# Designing a minibinder against a Brevibacterium peptidase C51 domain-containing protein

The target is a peptidase C51 domain-containing protein from Brevibacterium.

Target sequence: MESDMLKKDLTRSLTHGALAIAIGGGSLLAATGAAQAATPADNTSGTSTQAQAAGEGISRDEIIKRAEDRMAKAPYYSQGQDYFEDYRRDCSGFVSYAWNSGGPGEASFTFVQNGVAHNIGWEELQPGDAVTGPNHIVLVKAVNPDGSFELLEHGGGQSGKEAPNTRHATKDELISQGVGEPIRYNGVG

Starting binder: QYDYILLAMIEYLLRLYERAEANAPSEDRRDRIRRILRDFEEAVEAGEVDEDEVMKTYRELMRVINQ

Here is the predicted structure of the unmutated complex.
């Protein structure tokens, strides 16, 4: 069992004297949330343990091509184990596929934590980078001259099952939508 | 009390706070970040955190960071 004493400071509040907090095996009641792609447990297969070291990369053009190829196939949205081409059918599965980072993919909040990506500044965003948050992640296709973005993403939409799509958004719109952290795949290059 | 996924999201948000507080450009900004954190920690202790509370707290933090 991992000792939570190594996660001191701000995470100590989670250890309220309940030694068996995470261990009781009761996590199987995972209310994975209807929000897109915040469910790493089932979908981070054996977890990034076989994950790439930072390595020989994938070009930004190839990232965008992979994302657009997946969009053209129009897989329906799902947070389940009905993967498409070995990746989850949700927001972070889409970005994981585009990055070719390994199926079934990360959750939107685990890319940096698991060493798949790193934080960058908003002004550093380029095609192939992403903006993530606790419940959603979007891939940047283009940065417009006015600083707004053209994005590729996979959300469930109104039906909860829609295919990947494009949208335009500003930084402020993304922040208001809870998508506030620019990140770059460690394998770019 | 919290399931594994929600615990991971809470842990994620707490780490984000640590970074935001350390990088705050002013005492006023840092105090605002600390207030957001205090309110969130109280909700965690009360067992009142769900995904909606995570998202609300996250948006509030991002607004403060990006002002």
């Amino acid at each position: 069992m991992e000792s939570d004493m190594l996660k001191k400071d701000l995470t100590r509040s989670l250890t309220h004297g309940a030694l068996a907090i995470a261990i009781g095996g009761g996590s199987l009641l995972a209310a994975t949330g209807a929000a897109q792609a915040a469910t790493p447990a089932d979908n981070t297969s054996g977890t990034s343990t076989q994950a790439q070291a930072a390595g020989e990369g994938i070009s930004r053009d190839e990232i965008i091509k992979r994302a657009e190829d997946r969009m053209a196939k129009a897989p329906y949205y799902s947070q389940g184990q009905d993967y498409f081409e070995d990746y989850r059918r949700d927001c972070s599965g889409f970005v994981s596929y585009a990055w070719n980072s390994g199926g079934p993919g990360e959750a939107s909040f685990t890319f940096v934590q698991n060493g798949v990506a790193h934080n960058i500044g908003w002004e550093e965003l380029q095609p192939g980078d992403a903006v993530t948050g606790p419940n959603h992640i979007v891939l940047v296709k283009a940065v417009n001259p006015d600083g707004s973005f053209e994005l590729l993403e996979h959300g469930g939409g109104q039906s909860g099952k829609e295919a990947p799509n494009t949208r335009h958004a500003t930084k402020d719109e993304l922040i208001s939508q809870g998508v506030g952290e620019p990140i770059r795949y460690n394998g770019v290059g | 009390q919290y399931d594994y996924i929600l615990l991971a999201m809470i842990e994620y948000l707490l780490r984000l706070y640590e970074r935001a507080e350390a990088n705050a450009p002013s005492e006023d900004r840092r105090d605002r970040i600390r207030r957001i954190l205090r309110d969130f920690e109280e909700a965690v202790e009360a067992g009142e955190v769900d995904e909606d509370e995570v998202m609300k707290t996250y948006r509030e933090l991002m607004r403060v960071i990006n002002q």

All structures and changes in binding described here are computed, and none has been checked by experiment.

## Helices 1 and 3 against the target's loops

Round 1 changes the binder's I to Y at position 5 and Y to Q at position 58. I5, in helix 1, grazes target F109. Y58, in helix 3, lies on target G133, P134, G178, G180 and E181, hydrogen bonding to E181 and the backbone of T132 and G180. Predicted affinity falls steeply, and the binder finds no reliable placement. Losing such a well-connected ring is the likeliest cause.

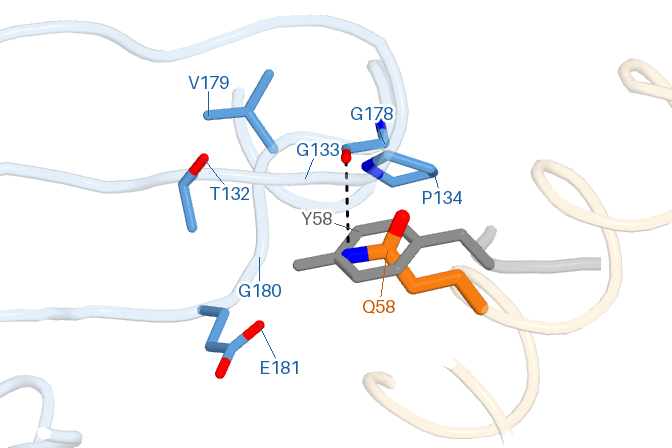
Y to Q at position 58 near target T132, P134, G180 and E181, with the old side chain gray, the new one orange and target residues blue. These views use one predicted model apiece and draw its polar contacts as dashes; the discussion ignores those that don't recur across predictions.

Round 2 tries Y to P at position 4 and I to R at position 5. Y4 has no lasting contact, and I5 only brushes target F109. The pair is predicted to be beneficial and becomes the current lead. The binder shifts and R5 hydrogen bonds to target N135, while P4 touches nothing steadily. Arginine's reach may help, though the proline could also contribute.

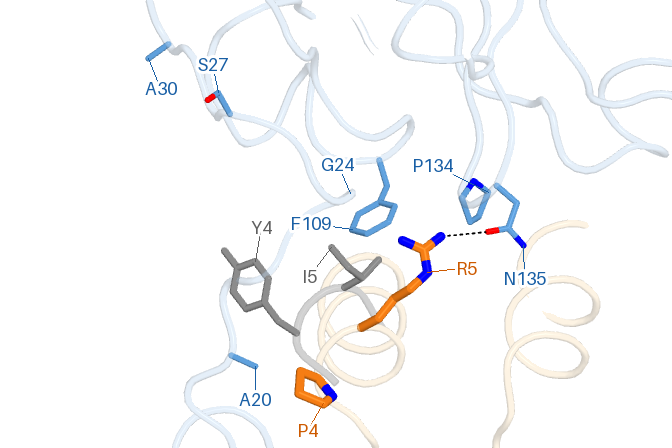
I to R at position 5 and Y to P at position 4, with target F109, P134 and N135.

Round 3 combines A to L at position 8, L to I at position 37, M to W at position 55 and M to A at position 62. On the target, A8 touches F109, M55 touches P134 and N135, and M62 touches G180; L37 has no partner. The design scores far below the current lead. W55 leaves P134 for Q177 and G178, A62 loses G180, and binder Y58 loses its bond to E181. Resizing the ring's neighbors probably unseats helix 3.

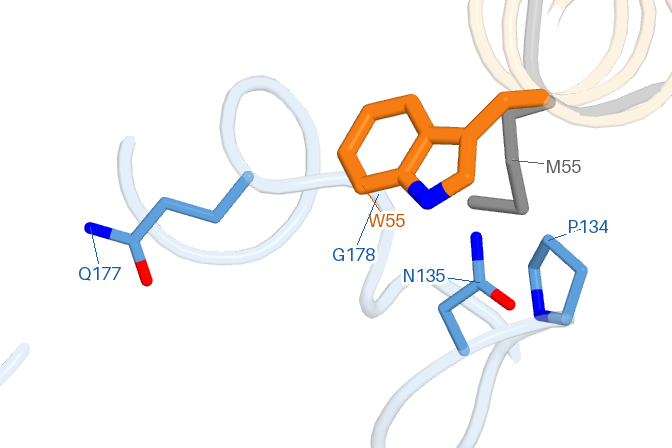
M to W at position 55, with target P134, N135, Q177 and G178.

In round 4 the mutations are E to P at position 51, which skims target N135, and Y to T at position 58, removing the ring from the target's loops. They are predicted to destabilize the complex severely. T58 keeps only target P134, and P51 has no steady contact. Threonine seems too short for this surface, and proline may disturb the helix.

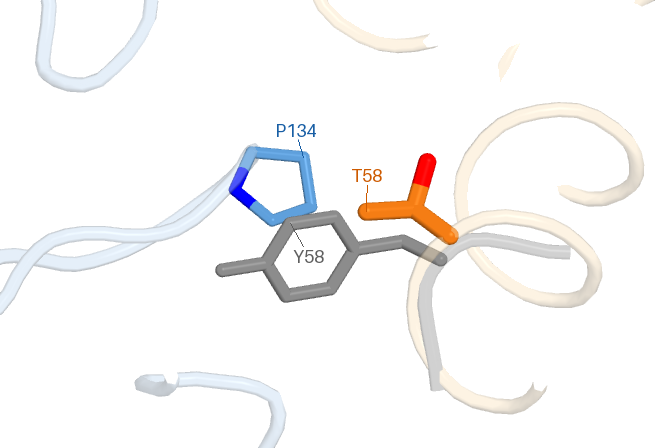
Y to T at position 58 beside target P134, with the old binder laid onto the new pose.

## Helix 1, target E181 and the target's N-terminal stretch

Round 5 brings R to Y at position 15, which has no steady partner, and L to H at position 16, which rests on target E181. The binder is predicted to bind much worse. Y15 meets target K7 and H16 hydrogen bonds to E181, but binder Y58 no longer packs against that glutamate. New contacts with target L6 and L10 suggest a drift toward the N-terminal stretch.

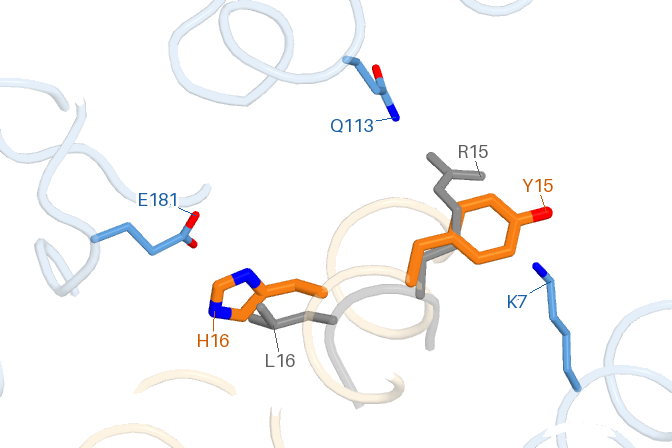
R to Y at position 15 and L to H at position 16, with target K7, Q113 and E181.

Round 6 makes E to R at position 11, R to Q at position 15, L to R at position 16 and E to W at position 21. E11 grazes target T15 and L16 touches E181; the others lack stable contacts. The set is predicted to be strongly deleterious. R11 and R16 form salt bridges with target D9 and E181, and W21 lies on target H16 and G17. However, binder Y12 loses its bond to E181 and Y58 its bond to T132, so the new pairings may displace better ones.

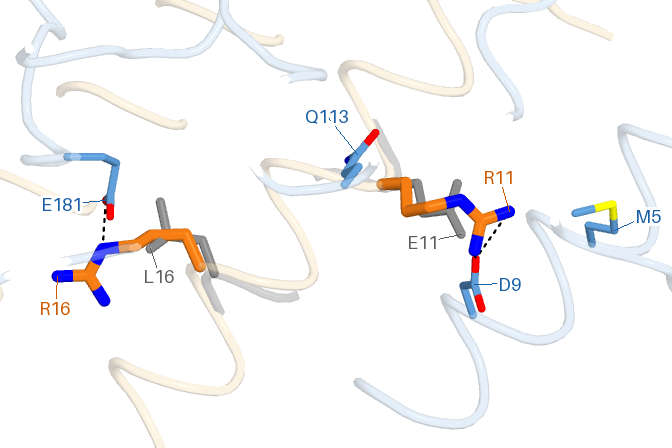
E to R at position 11 and L to R at position 16, with target D9 and E181 and the old binder laid onto the new pose.

Round 7 swaps I to L at position 10, which has no lasting contact, and R to H at position 63, which brushes target I175. Predicted affinity falls. Binder L10 picks up target L14, H63 still skims I175, and binder R59 loses target G178. These small changes do not clearly explain the drop.

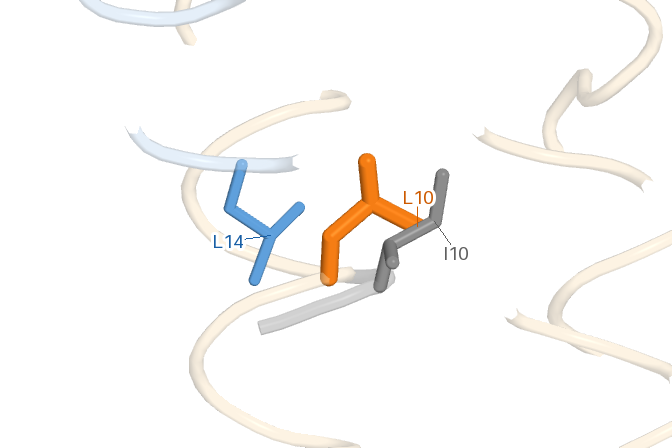
I to L at position 10, with target L14.

## Helix 3 and its flanking contacts

Round 8 pairs E to M at position 11, barely reaching target T15, with M to Y at position 62, lying on target G180. It scores far below the current lead. M11 finds target A18 and Y62 keeps G180, but binder Y58 loses its packing on G180 and its hold on E181. A second ring one helical turn away may crowd it.

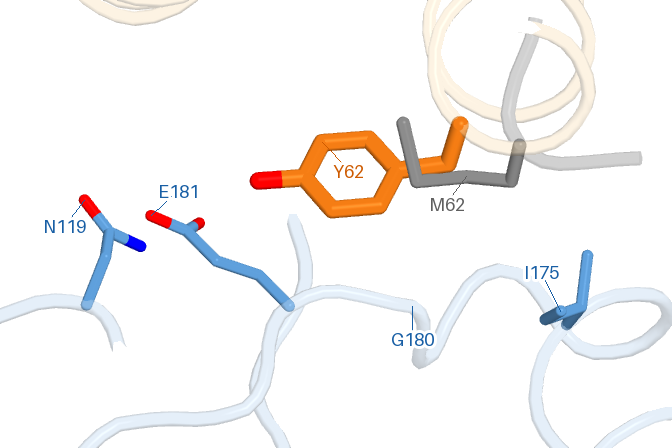
M to Y at position 62, with target I175, G180 and E181.

Round 9 tests R to L at position 34, a helix 2 residue without a steady partner, and Y to Q at position 58, again removing the ring from the loops. The complex is predicted to be greatly destabilized. The binder docks differently, with L34 on target L6 and Q58 touching P134 and bonding to N135. Glutamine apparently cannot replace a broad, flat face.

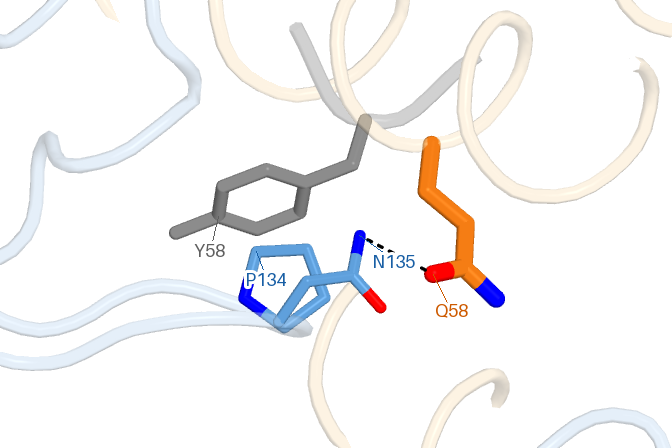
Y to Q at position 58, with target P134 and N135 and the old binder laid onto the new pose.

Round 10 introduces R to T at position 5 and N to Q at position 66. R5 hydrogen bonds to target N135; N66 bonds to W122 and packs against K171 and I175. Predicted affinity drops sharply. T5 has no steady contact, and Q66 retains W122 and I175 but loses K171. Weakening both ends of the interface could account for it.

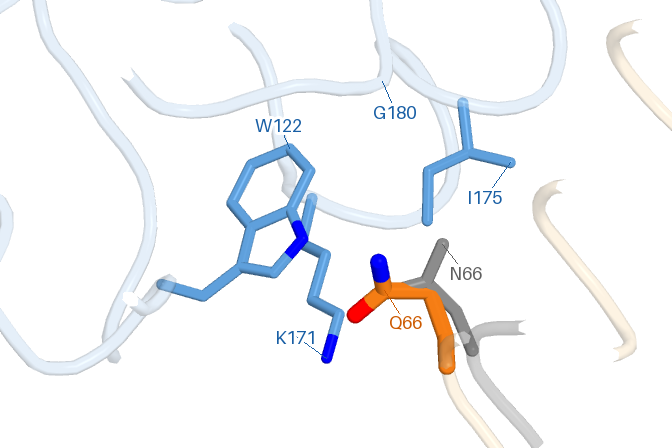
N to Q at position 66, with target W122, K171 and I175.

## Around target F109 and P134

Round 11 takes M to K at position 9, which covers target F109 and P134, and E to L at position 11, which grazes T15. The pair is predicted to be neutral, and the current lead stays. L11 has no stable partner, while K9 keeps F109 and bonds to target N135 as binder R5 lets go of it. One donor may simply replace another.

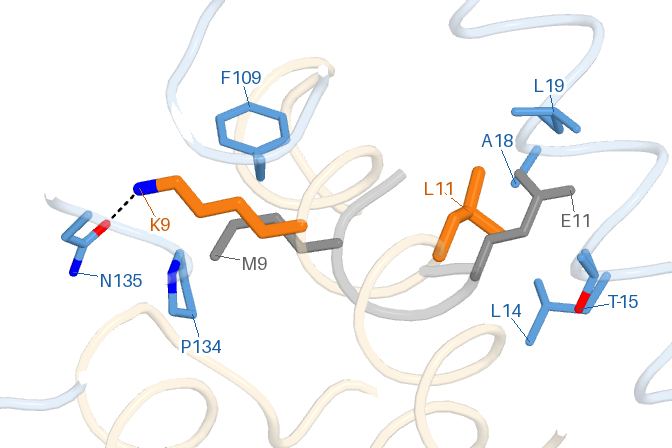
M to K at position 9 and E to L at position 11, with target T15, F109, P134 and N135.

Round 12 makes A to G at position 8, against target F109, and Y to F at position 58, removing the hydroxyl from the ring on the loops. This design is predicted to bind better and takes over as the current lead. F58 packs on target G133, P134 and G178 through G180 without hydrogen bonds. G8 barely reaches F109, while binder R5 now packs on it and binder Y12 gains G133. The ring seems to matter more than its hydroxyl, and glycine may let helix 1 settle closer.

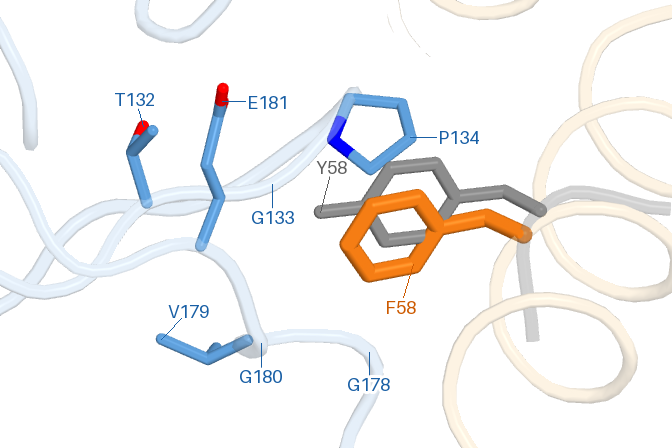
Y to F at position 58, with target T132 through P134 and G178 through E181.

Round 13 changes E to Q at position 11, L to V at position 16, E to L at position 48 and E to Q at position 51. On the target, E11 skims Q113, L16 rests on E181 and E51 brushes N135; E48 has no partner. Predicted affinity rises, and all four mutations enter the current lead. The binder shifts, but no new residue makes a firm contact. Shedding negative charge might suit a site containing E181, though the contacts do not settle this.

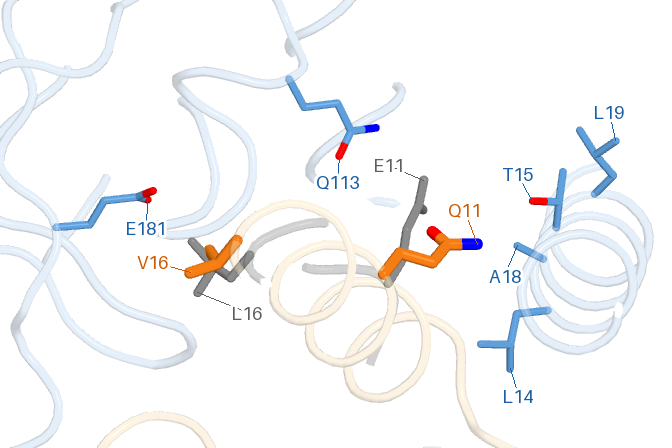
E to Q at position 11 and L to V at position 16, with target Q113 and E181.

Round 14 combines Y to F at position 2, E to D at position 41, E to F at position 45 and F to L at position 58. Y2 and E45 lack steady contacts, E41 grazes target L10, and F58 covers the loops. The result scores far below the current lead. F2, D41 and F45 reach target L14, H16 and R12 respectively, but L58 holds only P134, and binder V54 and M55 lose contacts. Being hydrophobic is probably not enough at position 58.

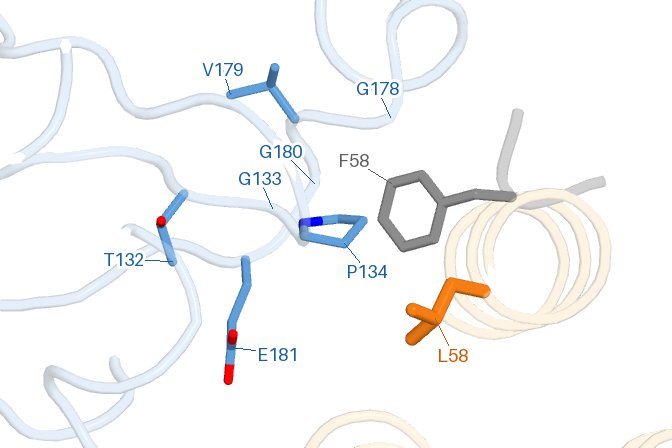
F to L at position 58, with target G133, P134, G178 and G180.

Round 15 tries Q to L at position 11, which has no lasting contact, and Q to E at position 51, which skims target N135. Predicted affinity is essentially unchanged, so neither is kept. L11 packs on target I21 and E51 still brushes N135, suggesting that neither glutamine is essential.

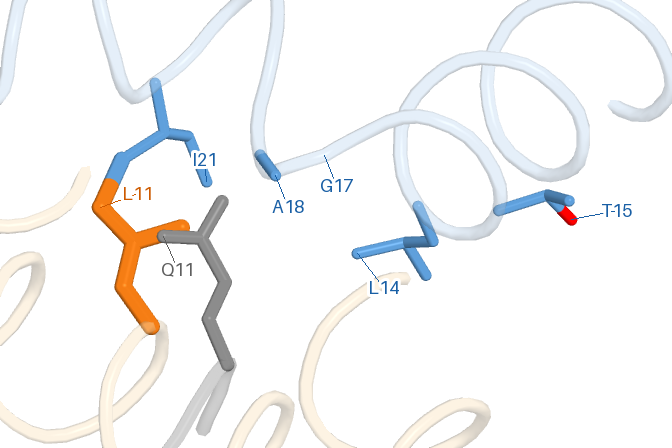
Q to L at position 11, with target L14, A18 and I21.

## What the target wants

The best design comes from round 13 and carries the mutations of rounds 2, 12 and 13. It is predicted to bind far better than the start, with a confidently modelled interface.

Final binder: QYDPRLLGMIQYLLRVYERAEANAPSEDRRDRIRRILRDFEEAVEAGLVDQDEVMKTFRELMRVINQ

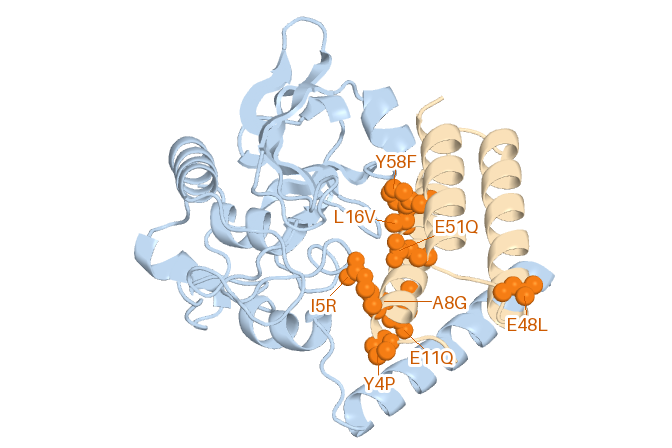
The final complex, with the target pale blue, the binder pale orange and side chains that differ from the start as orange spheres.

The predictions favor an aromatic ring at binder position 58, lying on target G133, P134, G178 and G180. Phenylalanine and tyrosine both serve, whereas every design with glutamine, threonine or leucine there scores far lower. Around it, V54 and flexible M55 and M62 supply packing, R59 rests on target S176 and G178, and the short amide of N66 bonds to target W122 and K171.

On helix 1, the favored design has long side chains, R5 and M9, spanning target F109 and N135, with a small residue at position 8. Aromatic Y12 covers target F109 and P134 and bonds to E181, R15 bonds to target Q113, and R19 forms a salt bridge with E181.

The predictions argue against bulky rings at binder positions 55 and 62, histidine or arginine at position 16, and trading loop contacts for the target's N-terminal stretch. Because every round changes several residues, each preference remains an inference.